The starting design was a 74-residue minibinder directed at a Mur ligase C-terminal domain-containing protein from Gemmatimonadota. All structures and binding effects described here were predicted by computation, not measured in a laboratory.

Target sequence: MPAPRSALLAVLSDKDWRGIITALAPAVDRLLITNCPSAPADRAWDPAEAHAFALGQGIAADLEPDLDIAIVRAEKRCGTVIVTGSFHTVGDVMSRLQVSPFAA

Starting binder sequence: MRKYIDKWFFAALESLVKKLKKSKSDYKELLKNDNYVRAEVTDNDEVIIIFITPNGKTIIFIFDEDDLEKLLSA

In silico complex, binder last:
Amino acid sequence: MPAPRSALLAVLSDKDWRGIITALAPAVDRLLITNCPSAPADRAWDPAEAHAFALGQGIAADLEPDLDIAIVRAEKRCGTVIVTGSFHTVGDVMSRLQVSPFAA
Amino acid sequence: MRKYIDKWFFAALESLVKKLKKSKSDYKELLKNDNYVRAEVTDNDEVIIIFITPNGKTIIFIFDEDDLEKLLSA
């Protein structure tokens, strides 16, 4: 897979998002921490808190709460972008890129 | 708009996962968009879908219901 690699990440607040950040960090050069707008409001994580956690663990991470801007930043900086964290995150990115595998 | 996307997304992902687990068939026949070059389910029940943008960038979508829990157990 082409380098550099980033993970575009948004996780639901009721999940172990600290564990996810820690496990994902070795696979990429940077994290780009964002929101997934389709997540229910009471389950949306706090991306600023997640970013601070990543930095506190020594993990290279950027914060971009606006998903549309985050996608542009990830594509601009990386040869490979890993999109993960929840079903909502994958669906929101696919929709914005107009790349649904099921769209006609 | 968001309800539309969530409904479509959940239904499409569930259907894809079931088909990939049952058939192991050629993934290109399951994909309707030429920019999607690969789809697979790993031994850890992760769904990996690879899309190549017109500019040659690789986007890898990784998910399933237990996706996050499996990352934590590694």

The binder's fourth strand paired with a target strand, with T58, I60 and I62 making backbone hydrogen bonds along target G79, V81 and V83. From that strand, F61 and F63 reached a hydrophobic surface that included target F87, V90 and M94. The binder's first helix lay alongside, setting F9 against target G91 and M94, F10 and L13 against target F87, and A12 and L16 against F102 in the target's tail.

Each variant was made from, and compared with, the best design up to that point, called the parent.

## Variant 1: D6T

D6T left predicted binding about where it was. In the first helix, binder D6 had sat close to target D92, a pairing of like charges. Threonine removed that pairing but found no steady contact of its own, while binder F9 picked up target F102. Relieving the repulsion was apparently not enough, and the starting design remained the parent.

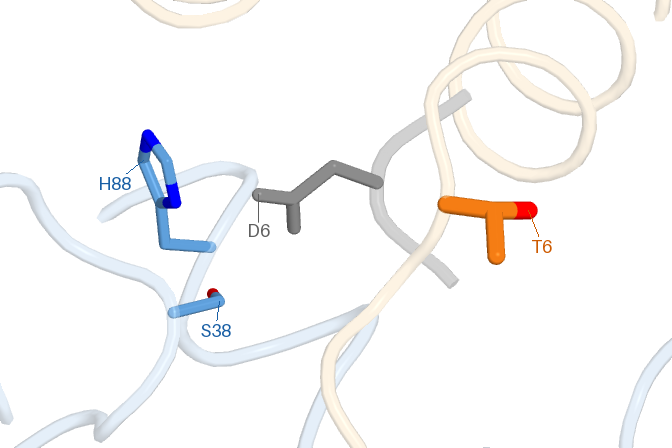
D6T is shown with target S38 and H88, with the old side chain gray, the new one orange and target residues blue. In every panel, a dashed line is a polar contact in that particular model; some don't hold up in repeat predictions, and the text doesn't count them.

## Variant 2: F9Y+T58I

Once F9Y+T58I was introduced, the modelled binder was neither tighter nor weaker. The tyrosine kept target M94, traded G91 for the stretch comprising S95, Q98, V99 and S100, and hydrogen-bonded to the V99 backbone. On the pairing strand, I58 added contact with target P2 but lost the backbone hydrogen bond to G79. A gain and a loss may have cancelled, or neither may have mattered much. The variant was set aside.

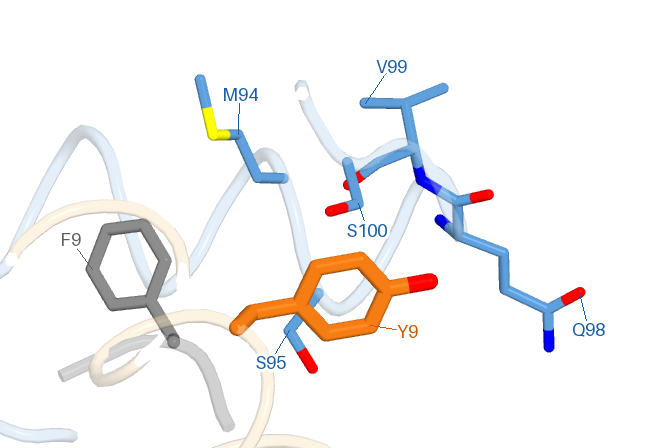
F9Y is shown with target M94, S95, Q98, V99 and S100, with the old binder laid onto the new pose.

## Variant 3: D6T+F9Y+D26P

According to the structural model, D6T+F9Y+D26P greatly increased binding to the target. This time T6 rested on target G91 and hydrogen-bonded to S95, while Y9 spread across target M94, S95, V99 and S100. Loop position 26 had no steady contact before or after, but its neighbor Y27 now lay against target P101 and hydrogen-bonded to its backbone. Binder S15 also reached target F102.

Proline restricts backbone motion, so it may have positioned Y27 to hold the target's tail. D26P was never tried alone, however, and the credit belongs to the combination, which became the parent.

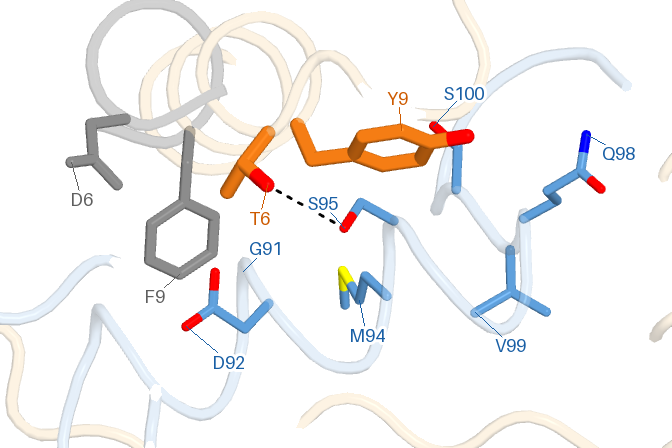
F9Y and D6T are shown with target G91, D92, M94, S95, Q98, V99 and S100.

## Variant 4: I5E+S15R

With I5E+S15R, the binder outperformed the parent in the prediction. I5, just before the first helix, had made no steady contact, and E5 only grazed target S95. R15 kept the serine's contact with target F102, perhaps offering the ring more surface with its longer side chain. Binder W8 gained target S100, F10 gained target S38, and T6 moved its packing from target G91 to S95. The two mutations' contributions could not be separated, and both were carried forward.

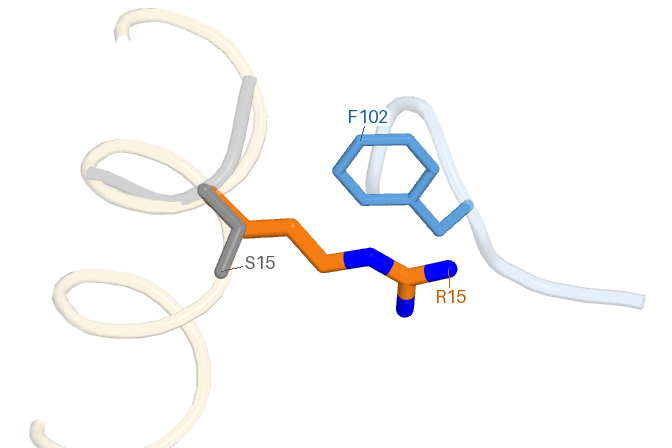
S15R is shown beside target F102.

## Variant 5: R15F

The R15F variant was predicted to bind about as strongly as the parent. Phenylalanine lay against target F102 just as arginine had. An aromatic ring seemingly offered nothing beyond what the arginine's long side chain already supplied, and R15 stayed.

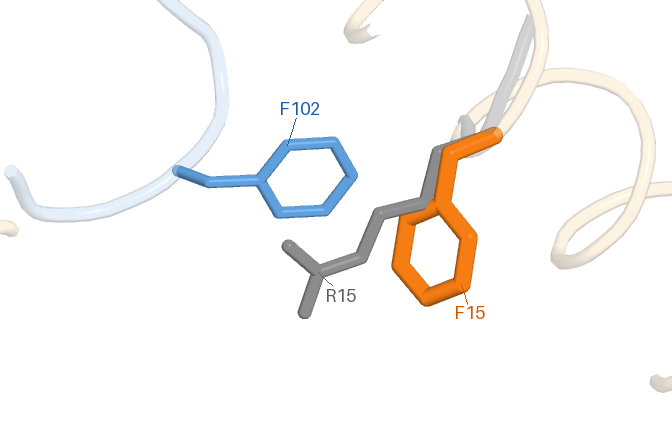
R15F is shown beside target F102.

## Variant 6: R2P+K3S+K32P

The loop mutations R2P+K3S+K32P left computed binding essentially unchanged. Replacing binder R2 removed a positive charge near target R96, but also its packing against Q98, and S3 gave up the lysine's faint contact with that same glutamine. P32 made a new contact with target A103. These exchanges at the rim of the interface brought no net benefit, and the parent was kept.

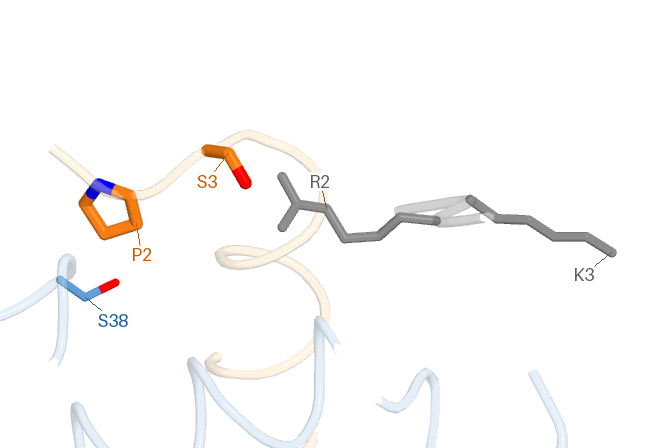
R2P and K3S are shown with target S38, with the old binder laid onto the new pose.

## Variant 7: W8Y+T58I+L71V

Once W8Y+T58I+L71V was introduced, the design became a far weaker binder in the model. In the parent, W8 had rested on target S100, T58 had paired with the target strand, and L71 in the second helix had covered target F87. The variant could not be placed reliably, so its contacts offered no explanation. Shrinking two contacting side chains while altering the strand may have been too much at once, and the variant was dropped.

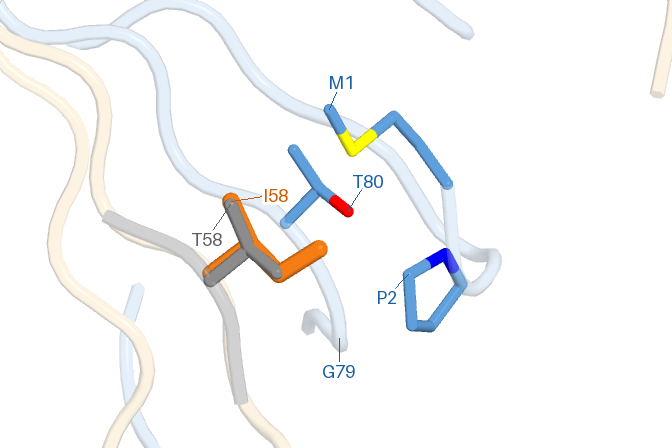
T58I is shown with target M1, P2, G79 and T80.

## Variant 8: Y9N+K57R+I59M

According to the model, Y9N+K57R+I59M sharply decreased binding. Y9 had covered target M94, S95 and Q98 through S100, whereas the small, polar asparagine only brushed S100. Nearby, binder F10 lost target S38 and H88, and L13 exchanged target V90 for P101.

The strand mutations looked milder: R57 kept a hydrogen bond to the backbone of target E75 and added packing there, and M59 touched the target as lightly as I59 had. Losing the aromatic ring was therefore the likeliest cause, though it was not isolated. None of these mutations was kept.

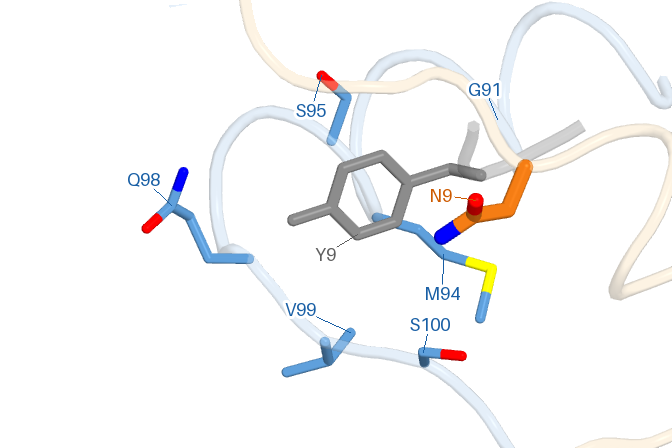
Y9N is shown with target G91, M94, S95, Q98, V99 and S100.

## Variant 9: M1N+T58I

With M1N+T58I, the binder fell far short of the parent in predicted binding. The binder's M1 had made a backbone hydrogen bond to target Q98, and T58 had bonded to target G79 and V81. Such bonds can in principle survive a side-chain change, but no dependable bound arrangement emerged to show what happened to them. The parent stood.

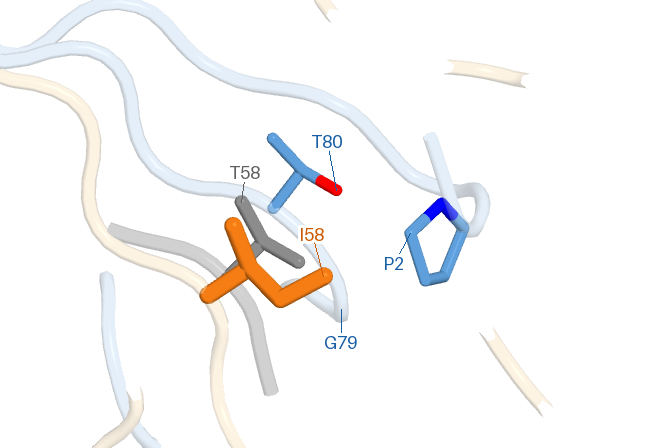
T58I is shown with target P2, G79 and T80.

## Variant 10: L13E+Y27F+I60M

The L13E+Y27F+I60M variant was predicted to bind much more weakly than the parent. Its placement was uncertain, leaving only the old contacts as clues. L13 had sat against target F87, V90 and M94, a hydrophobic patch where burying a glutamate should be costly. Y27F removed the hydroxyl that probably bonded to the target P101 backbone. I60M replaced a strand-favoring, branched side chain, which had packed against target M1, T80 and I82, with a more flexible one. Any of these could have contributed, and all were discarded.

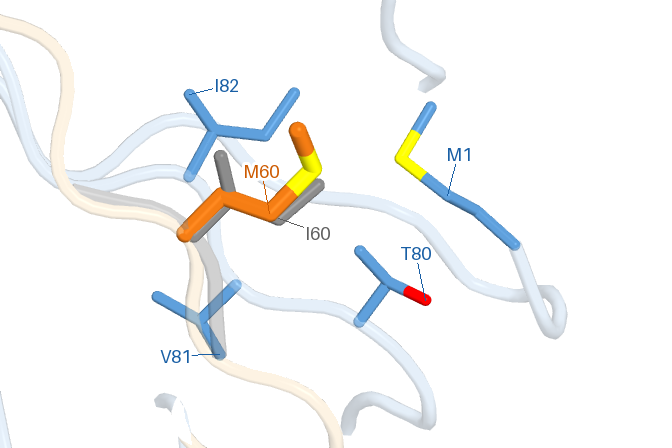
I60M is shown with target M1, T80, V81 and I82.

## Variant 11: L68K

What L68K did to predicted binding was strengthen it. This second-helix position lay against target F87 as both leucine and lysine, so the contacts did not explain the gain. One possibility is that lysine's hydrocarbon stem preserved the packing while its charged tip suited the surrounding solvent. As a lone mutation, L68K could be credited directly, and it joined the parent.

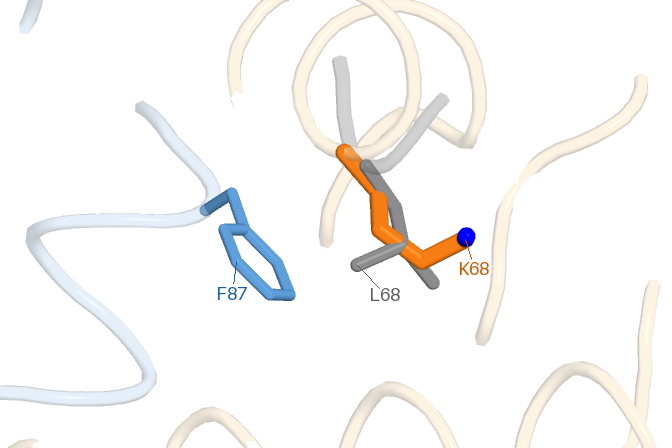
L68K is shown beside target F87.

## Variant 12: R15D+T58I

Once R15D+T58I was introduced, the modelled binder became far weaker. It had no well-defined position on the target. Short, negatively charged aspartate would plausibly be a poorer partner for target F102 than arginine or phenylalanine, but the accompanying change in the pairing strand prevented a firm assignment. The parent was retained.

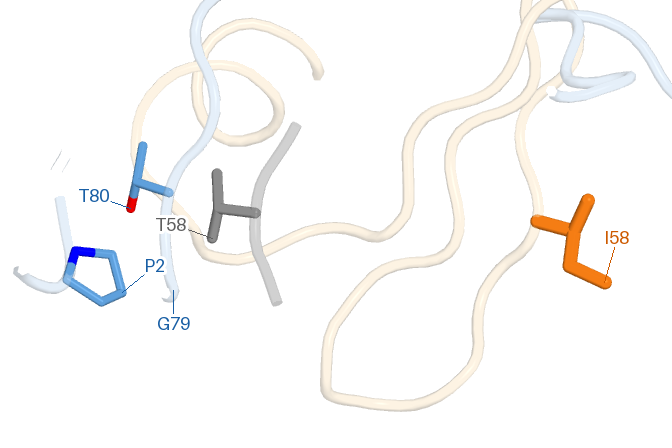
T58I is shown with target P2, G79 and T80, with the variant laid onto the earlier design's pose.

## Variant 13: Y9H+R15Y+F61M

According to the structural model, Y9H+R15Y+F61M greatly decreased binding. H9 held none of the tyrosine's contacts, and M61 kept target V90 and M94 but lost V83, V93 and V99. The binder shifted: position 15 left target F102 for F87 and G91, binder L16 and L20 met target M94, and T6 lost its hydrogen bond to target S95. The large rings at positions 9 and 61 may have helped fix the original seating. The new contacts did not compensate, and the variant was rejected.

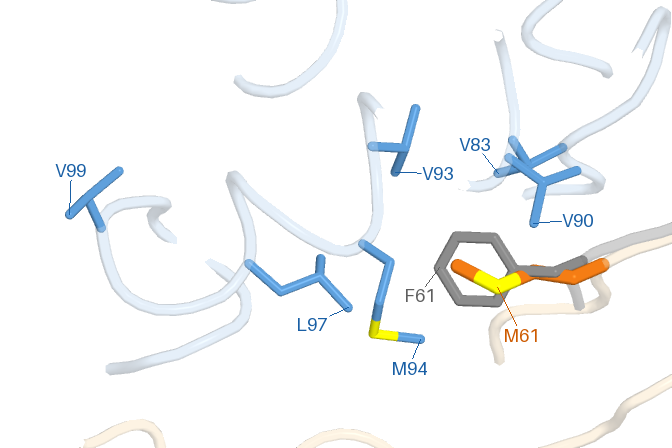
F61M is shown with target V83, V90, V93, M94, L97 and V99.

## Variant 14: F10Q+L16R+K19R

With F10Q+L16R+K19R, the binder underperformed the parent by a wide predicted margin. F10 had packed against target S38, F87, H88 and G91, L16 against P101 and F102, and K19 against F102. None of the replacements held a steady contact, and the binder moved, bringing its D67 and K70 onto target F87. Making the first helix's contact face more polar probably loosened its hold at both ends. These mutations were not adopted.

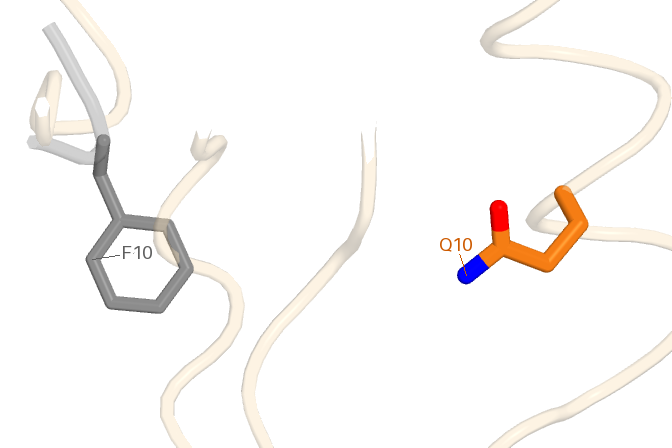
F10Q is shown with the old binder laid onto the new pose and no target residue near enough to draw.

## Variant 15: L31K+T58I

The L31K+T58I variant was computed to bind more weakly than the parent. L31, in the first strand, had skimmed the target's tail from S100 to A103, and lysine lost that light contact. I58 kept its backbone bonds to target G79 and V81 and added packing against P2. The contacts thus pointed toward the tail, although the cost could have come from either mutation. Neither was kept.

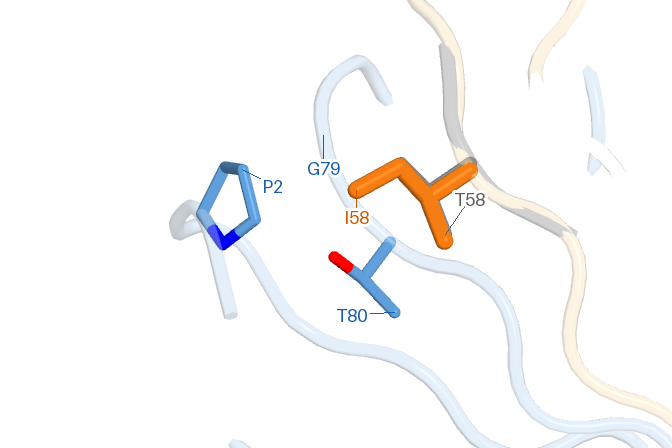
T58I is shown with target P2, G79 and T80.

## Variant 16: K3S+T58I

K3S+T58I weakened predicted binding severely. No trustworthy placement was found, and the variant was dropped. Binder K3 had only grazed target Q98, and K3S had been tolerated in variant 6, which cast suspicion on T58I. Threonine and isoleucine both suit strands, but the smaller, polar threonine may fit better beside target T80. That remained an inference, since T58I was never tried alone and had caused no net loss alongside F9Y in variant 2.

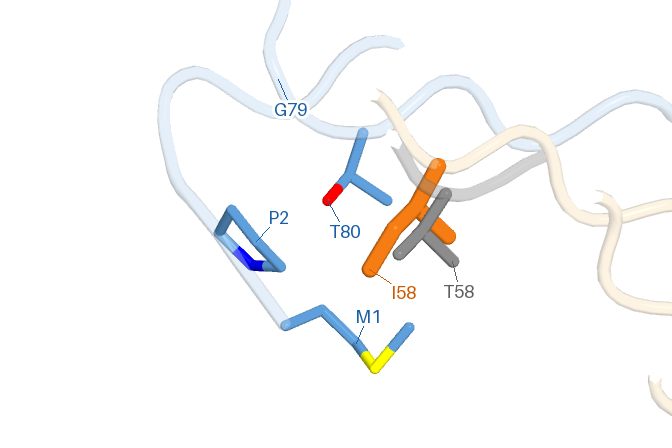
T58I is shown with target M1, P2, G79 and T80.

## The final design

The best design overall was variant 11, carrying I5E+D6T+F9Y+S15R+D26P+L68K. It was predicted to bind far better than the starting design, and its interface was modelled with confidence.

Final binder sequence: MRKYETKWYFAALERLVKKLKKSKSPYKELLKNDNYVRAEVTDNDEVIIIFITPNGKTIIFIFDEDDKEKLLSA

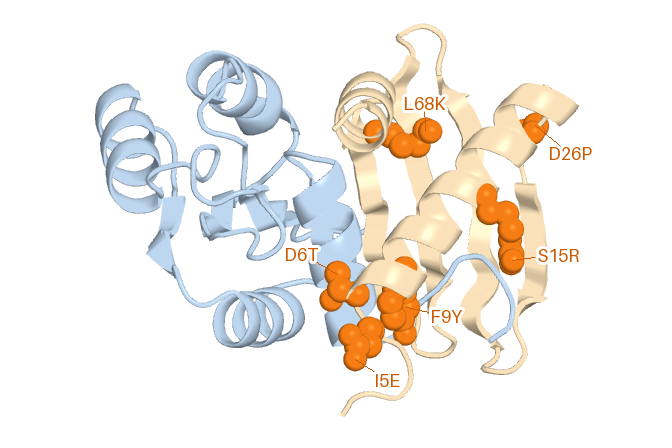
The whole final complex is shown with the target pale blue, the binder pale orange and the side chains that differ from the start as orange spheres.

## What this target wants from a binder

The predictions favored a paired strand backed by broad hydrophobic contact. Binder T58, I60 and I62 supplied the backbone pairing, while aromatic F10, F61 and F63 and aliphatic L13 covered the target helix around F87, V90 and M94. A large aromatic side chain at position 9 bridged that helix and the target's tail, where binder L16, Y27 and F51 met P101. Arginine and phenylalanine served about equally at position 15, beside target F102.

Polar residues suited the edges. Binder T6 hydrogen-bonded to target S95, D67 formed a salt bridge with target K15, and lysine was preferred to leucine at position 68. Proline at binder position 26 was favored in combination with T6 and Y9.

The predictions disfavored combinations that shrank the ring at position 9, removed aromatic rings at 9, 10 or 61, or placed charges at 13 or 16. They also argued for keeping threonine at 58, since no variant with isoleucine there improved on its parent and most fared much worse.